The target is a DUF4440 domain-containing protein.

Target sequence: MSVDIRPAILEMEQRRCAAMLSNDTRMLEQLLDTRLRFHHATGAVDDKPAYLTKMAAGRIAYVSISWTEEVVTELGKDAAVLTGRMATNVRVDGTEKHLDNRVCEVWSAQSGTWQLVVFQSTPVIQA

Starting nanobody, numbered sequentially along its chain: QVQLVESGGALVQPGGSLRLSCAASGFTSSISAMRWYRQAPGKEREWVAGISSGTGSTSYEDSVKGRFTISRDDARNTVYLQMNSLKPEDTAVYYCAAIRVPRGRILRAYEYWGQGTQVTVSS

Computed backbone of the complex, before any changes:
């Protein structure tokens, strides 16, 4: 019987979000693939060293993160896509901001553990 | 009853050192991180340093990096802030905070605060 990838991916994403909230950059290093491309809603793209440096600097404090509409699409045994909606409250230099994005994540198990390879967010805008 | 008690604040000359302590008690579930904040007169409280409970990873605000070191003593349930090369601009009330992130559909950082300890850097 094949292993159900959906619970594994959702557990890894919950760990990633909790690490963001606690500024656990060593845990983030374990969850992020060396090939990371983190596409911010602004259009800025970070690789893994740049993303980790921003988190370690402490100027961004996540307050809350919630997921809805989670869909995990298996791409064989060692790759998966997670999509859904991610609402985030964050303080940047003391100013609280609310983000509401549709998110696409690519996860890989090629290293022997599930790691995030691509993060892409698109702001939800009511037309 | 959750309690955080800071100590170690003092008057010190520029270039001096201080070690702040924060003792935590009364938590019924795990603490996810411990943080130090500071608030100078007339200014907003700002984040200074943090240490995660999981991996023990540390993070620092840019102006204190290389001068301040946060550490934990798990046996005493205490976090420390070693402050070296102190400058007048480090003058502030320093607050300890504990952060809990319970598992759930909504992940939220719940913050618990101490009462603060005064650090004054002056000639």
């Amino acid at each position: 019987m094949s292993v159900d990838i959906r619970p594994a991916i959702l557990e890894m994403e919950q760990r990633r979000c909790a690490a963001m909230l606690s500024n656990d950059t060593r845990m983030l290093e374990q969850l992020l693939d060396t090939r990371l491309r983190f596409h911010h809603a602004t259009g800025a793209v970070d690789d893994k060293p740049a993303y980790l440096t921003k988190m370690a600097a402490g100027r961004i404090a996540y307050v809350s993160i919630s997921w809805t509409e989670e869909v995990v699409t298996e791409l064989g045994k060692d790759a998966a896509v997670l999509t859904g909606r991610m609402a985030t409250n964050v303080r940047v230099d003391g100013t609280e901001k609310h983000l509401d994005n549709r998110v696409c994540e690519v996860w890989s198990a090629q290293s022997g553990t599930w790691q995030l390879v691509v993060f892409q967010s698109t702001p939800v805008i009511q037309a | 009853q959750v309690q955080l008690v800071e100590s170690g604040g003092a008057l010190v000359q520029p270039g001096g050192s201080l070690r702040l302590s924060c003792a935590a008690s009364g938590f019924t579930s795990s603490i996810s991180a411990m943080r130090w904040y500071r608030q100078a007169p007339g200014k907003e409280r700002e984040w200074v340093a943090g240490i995660s409970s999981g991996t023990g990873s540390t993070s620092y605000e840019d102006s204190v990096k290389g001068r301040f070191t946060i550490s934990r003593d798990d046996a005493r349930n205490t976090v420390y802030l070693q402050m070296n090369s102190l400058k007048p601009e480090d003058t502030a009330v320093y607050y300890c905070a504990a952060i809990r992130v319970p598992r759930g559909r909504i992940l939220r950082a719940y913050e618990y605060w101490g009462q603060g300890t005064q650090v004054t850097v002056s000639s």

All structures and binding outcomes here are computational predictions, and none has been measured.

## Design 1: S59Y/L107V

What happens when the binder takes S59Y/L107V, enlarging a CDR2 side chain and shortening one in CDR3? Computed binding goes down, so the starting nanobody remains the working design.

Serine 59 rests against target A56, while tyrosine also reaches A57 and G58 and hydrogen-bonds to the target backbone. Valine 107 keeps leucine's backbone bond to target I65 and its contact with C17 and L21, but trades Q14 for A18. The tyrosine's added contacts bring no net benefit, and either replacement could be responsible.

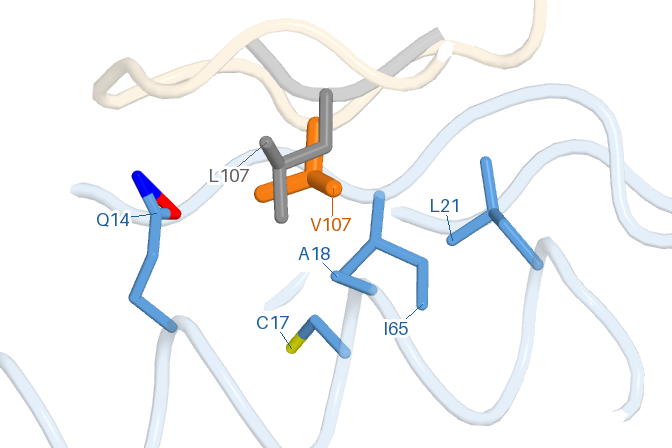
L107V beside target Q14, C17, A18, L21 and I65, with the old side chain gray, the new one orange and target residues blue. In every panel, a dashed line is a polar contact in that particular model; the text counts only contacts that most of the models share.

## Design 2: S52A/V101I

How does the binder fare with S52A/V101I, which removes a hydroxyl in CDR2 and adds a carbon in CDR3? The pair is predicted to be advantageous and enters the working design.

Alanine 52 still touches target D24, though serine's hydrogen bond is gone, and nearby binder S57 gains bonds to target T25 and R26. Position 101 shifts from target A18 and L21 to L21 and S22. A better fit in either loop could explain the gain.

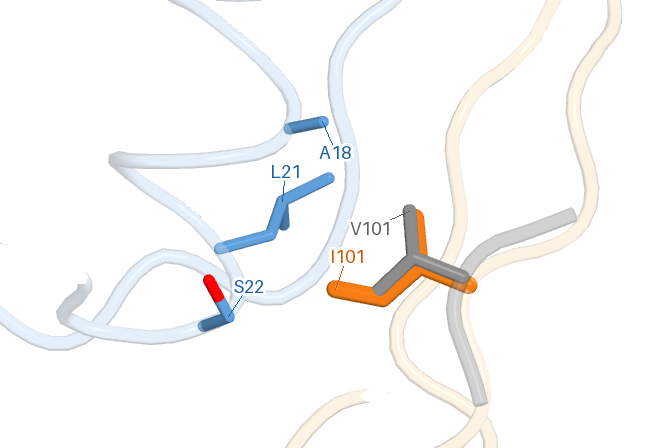
V101I with target A18, L21 and S22.

## Design 3: S57T

Does one extra methyl group in CDR2, from S57T, matter? It is predicted to be damaging, and serine stays.

Threonine hydrogen-bonds to target D24 and keeps the bond to the R26 backbone, but gives up serine's bonds to T25 and its packing against R26. Binder S59 also leaves target A56. A side chain that branches next to the backbone may sit awkwardly here.

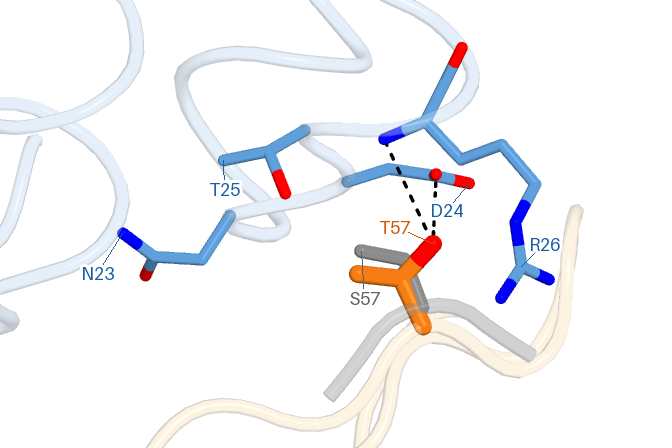
S57T with target N23, D24, T25 and R26.

## Design 4: S57T/L107I

What if that threonine comes with an isomer of leucine in CDR3, as S57T/L107I? Computed binding falls steeply, and neither replacement is kept.

Leucine 107 lies against the target helix at Q14, C17, A18 and L21. Isoleucine retains only Q14 and C17 and loses the backbone bond to target I65, while threonine 57 now engages only target D24. Since S57T alone costs less, isoleucine probably adds harm, perhaps through the early branching it shares with valine.

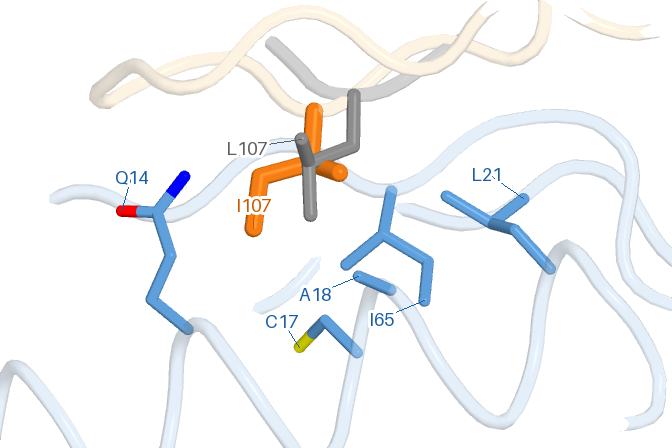
L107I with target Q14, C17, A18, L21 and I65.

## Design 5: L107K

And if that CDR3 position becomes long, flexible and charged, through L107K? Computed binding goes up, and lysine joins the working design.

Leucine's helix packing and backbone bond disappear, leaving lysine only grazing target I65 and S66. Binder R103 also loses its salt bridge to target E11, and binder I101 moves from target S22 to A18. These contacts do not explain the improvement.

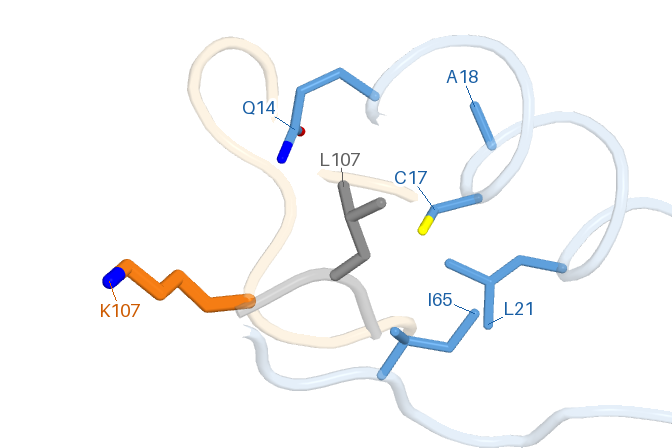
L107K with target Q14, C17, A18, L21 and I65.

## Design 6: G54L/K107M

What do hydrophobic side chains in CDR2 and CDR3, from G54L/K107M, bring? Computed binding stays about level, so the working design is unchanged.

Glycine 54 only brushes target D24, whereas leucine reaches M27. Methionine 107 restores the backbone bond to target I65 and lies against Q14 and A18. Binder T55, however, loses its backbone bond to target D24, so gains and losses may cancel.

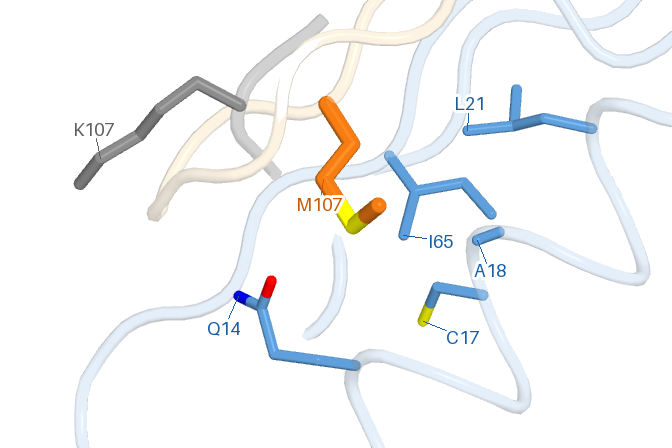
K107M with target Q14, C17, A18, L21 and I65.

## Design 7: S32Q/T55Y

How does the interface respond to larger residues in CDR1 and CDR2, with S32Q/T55Y? The pair is predicted to be severely damaging and is dropped.

No reliable bound arrangement emerges, so only the old contacts offer clues. Serine 32 hardly meets target S22, but threonine 55 nestles against target D24, R26 and M27, hydrogen-bonding to D24 and R26. An aromatic ring in that snug site is the likelier cause, though it is not tested alone.

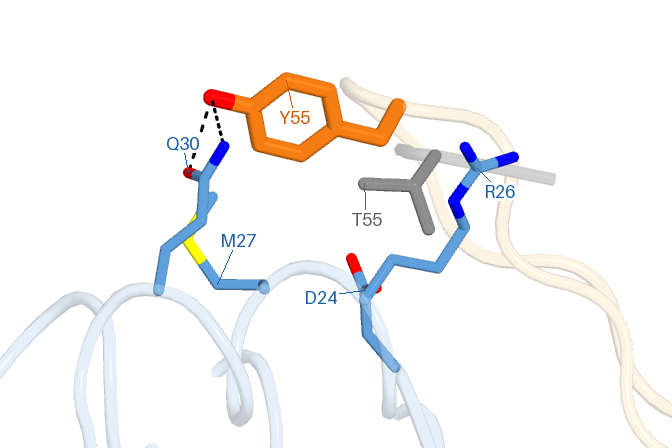
T55Y with target D24, R26, M27 and Q30.

## Design 8: G54L/S57A

What comes of adding bulk and removing a hydroxyl within CDR2, through G54L/S57A? This is predicted to be tolerated, with no clear gain, and is not carried forward.

Leucine 54 only skims target D24 and M27. Alanine 57 gives up serine's hydrogen bonds to target D24, T25 and R26, yet sits against D24 and R26. Those bonds appear dispensable here, although a backbone bond from binder K107 to target I65 may compensate.

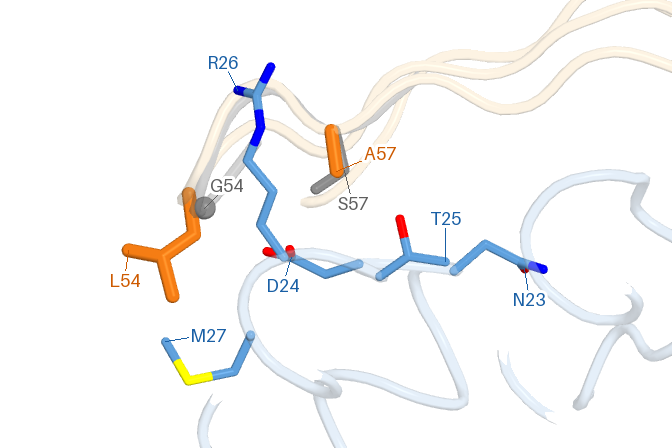
G54L/S57A with target N23, D24, T25, R26 and M27.

## Design 9: G56D/S57P

Suppose CDR2 takes a charge and a ring, as G56D/S57P: what follows? Computed binding drops sharply, and the working design stands.

Glycine 56 lies at the edge of target R26, and serine 57 bonds along target D24 to R26. The altered binder cannot be placed with confidence. Glycine permits unusual backbone angles and proline restricts them, so either replacement might distort the turn.

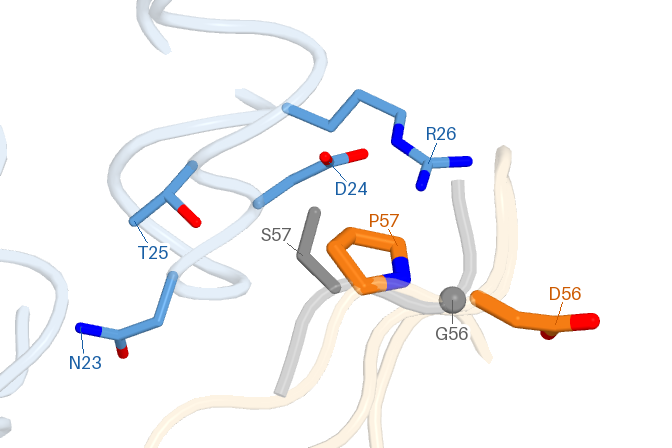
G56D/S57P with target N23, D24, T25 and R26.

## Design 10: G54L/S57A/T58P/K107M

What happens when three earlier replacements meet a proline one place further along CDR2, in G54L/S57A/T58P/K107M? Computed binding rises, and all four enter the working design.

Leucine 54 reaches target M27, and alanine 57 replaces serine's hydrogen bonding with simple packing against target D24 and R26. Unlike lysine, methionine 107 settles on target C17 and A18, with a backbone bond to I65. Salt bridges form from binder D62 to target R59 and from binder R103 to target E11.

Threonine 58 has no steady contact, and proline merely grazes target T25 and R26. It may help by stiffening the loop, but the credit belongs to the combination.

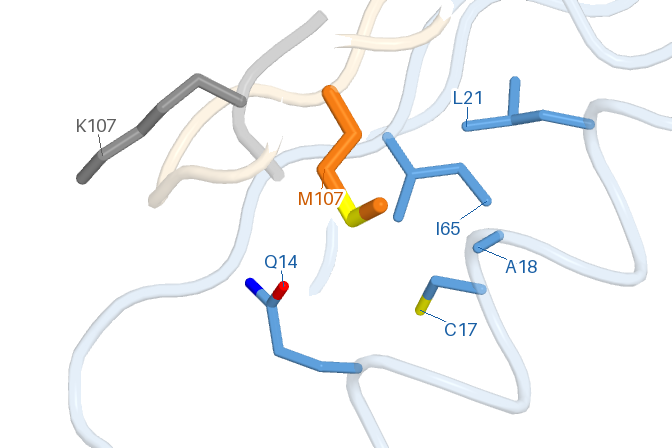
K107M with target Q14, C17, A18, L21 and I65.

## Design 11: S32N/R108I

Does S32N/R108I, adding an amide in CDR1 and removing a charge in CDR3, shift the balance? Computed binding hardly moves, and the pair is left out.

Asparagine 32 stays as marginal to target S22 as serine is. Isoleucine 108 leans on target S64 just as arginine does, suggesting that this contact needs no positive charge.

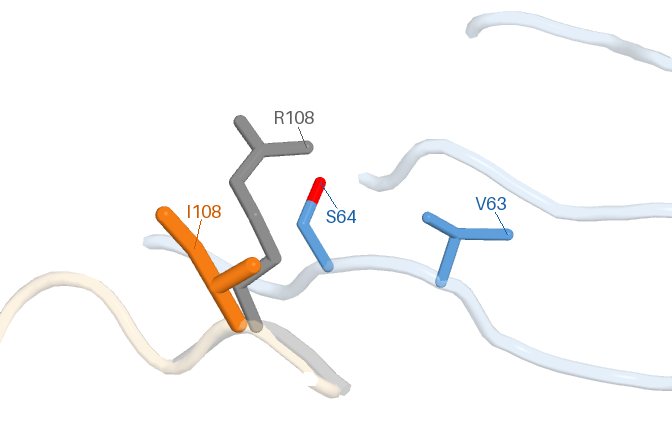
R108I with target V63 and S64.

## Design 12: I106V

What about trimming a carbon from CDR3 with I106V? The replacement is predicted to be tolerated without benefit, so isoleucine remains.

Both side chains rest against S66 in a target strand. The extra carbon seems to contribute little.

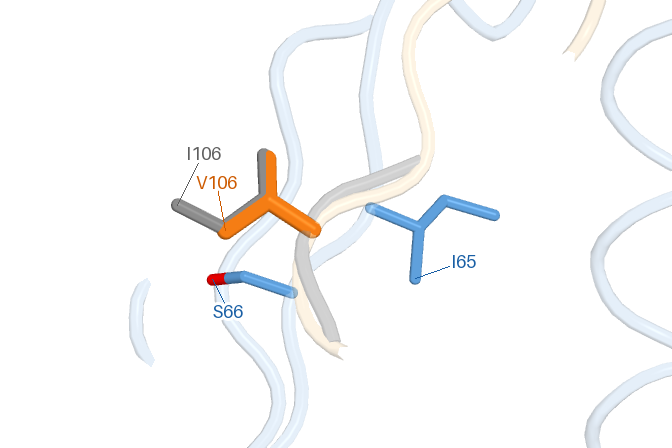
I106V with target I65 and S66.

## Design 13: S59Q

How does a longer polar side chain in CDR2, from S59Q, perform? Computed binding goes down by a wide margin, and serine is retained.

Glutamine keeps serine's contact with target A56 and adds packing and a hydrogen bond at N23. The binder's framework, however, loses its hold: W47 leaves target A57, Y60 loses its backbone bond to target A56, and D62 its salt bridge to target R59. A large residue here may wedge the surfaces apart, which would also fit the earlier tyrosine design.

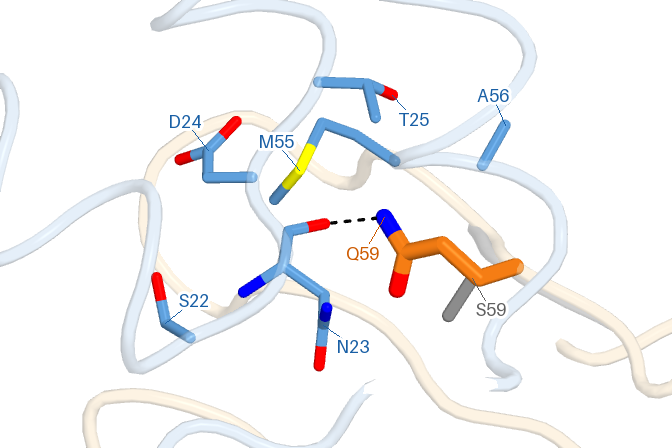
S59Q with target S22, N23, D24, T25, M55 and A56.

## Design 14: S32D/I99V

What is the effect of S32D/I99V, an acid in CDR1 with a smaller hydrophobic residue in CDR3? The pair is predicted to be advantageous and becomes part of the working design.

Position 32 only brushes target S22 before and after, and neither residue at 99 makes steady contact. Binder R103 even loses a hydrogen bond to target Q14. The contacts leave the gain unexplained, and neither replacement can be singled out.

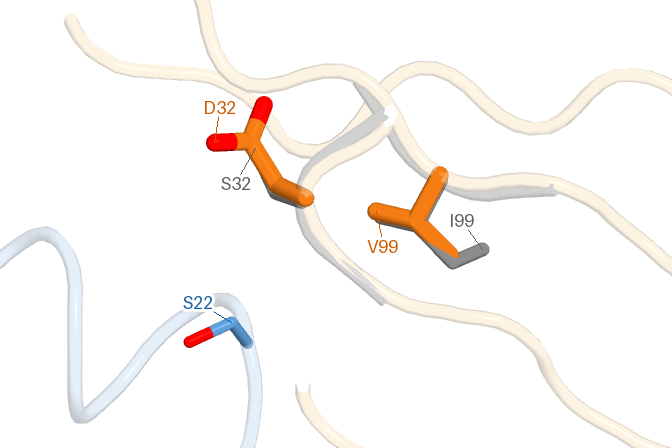
S32D/I99V with target S22.

## Design 15: A57T/R103K

Where does A57T/R103K lead, with a hydroxyl back in CDR2 and a different positive residue in CDR3? Computed binding declines, and both are set aside.

Alanine 57 lies against target D24, T25 and R26, while threonine touches only R26, and binder G56 loses its backbone bond to that residue. Lysine 103 lacks arginine's salt bridge to target E11 and scarcely reaches Q14. Either loss could matter, and threonine at 57 is already predicted to be damaging in an earlier setting.

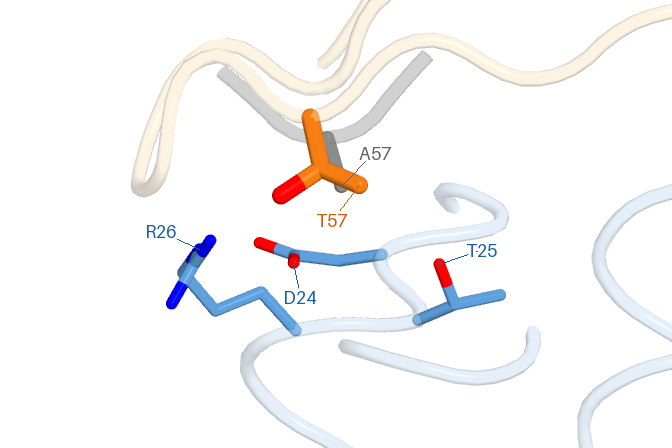
A57T with target D24, T25 and R26.

## What the target wants

The best is design 14, which carries S32D/S52A/G54L/S57A/T58P/I99V/V101I/L107M. Its modelled interface is confident, and its computed binding is far above that of the start.

Final sequence: QVQLVESGGALVQPGGSLRLSCAASGFTSSIDAMRWYRQAPGKEREWVAGIASLTGAPSYEDSVKGRFTISRDDARNTVYLQMNSLKPEDTAVYYCAAVRIPRGRIMRAYEYWGQGTQVTVSS

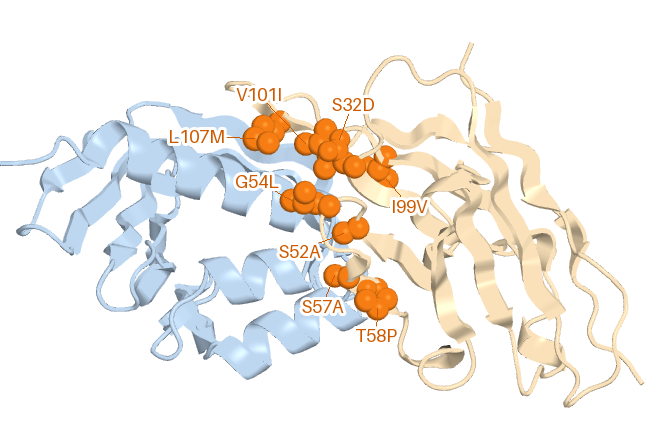
The final complex, with the target pale blue, the binder pale orange and side chains that differ from the start as orange spheres.

Against target D24 to M27, the predictions favor a compact CDR2 with threonine at 55, glycine at 56 and a small, unbranched residue at 57. Alanine 52, leucine 54 and proline 58 are favored within combinations, as are aspartate 32 and valine 99 in the other loops. A small serine at 59 appears to let binder W47, Y60 and D62 meet target A56 to R59.

In CDR3, the favored design pairs its backbone with target V63, I65 and W67, sets hydrophobic I101 against target L21 and S22, and offers R103 and R105 to target E11 and E70. Binder position 107 does best with a long, unbranched side chain, lysine or methionine, while 106 and 108 allow some variation.

The predictions argue against threonine at binder position 57 and bulk at 59. With less certainty, because these come in pairs, they also disfavor valine or isoleucine at 107, tyrosine at 55, and aspartate 56 with proline 57.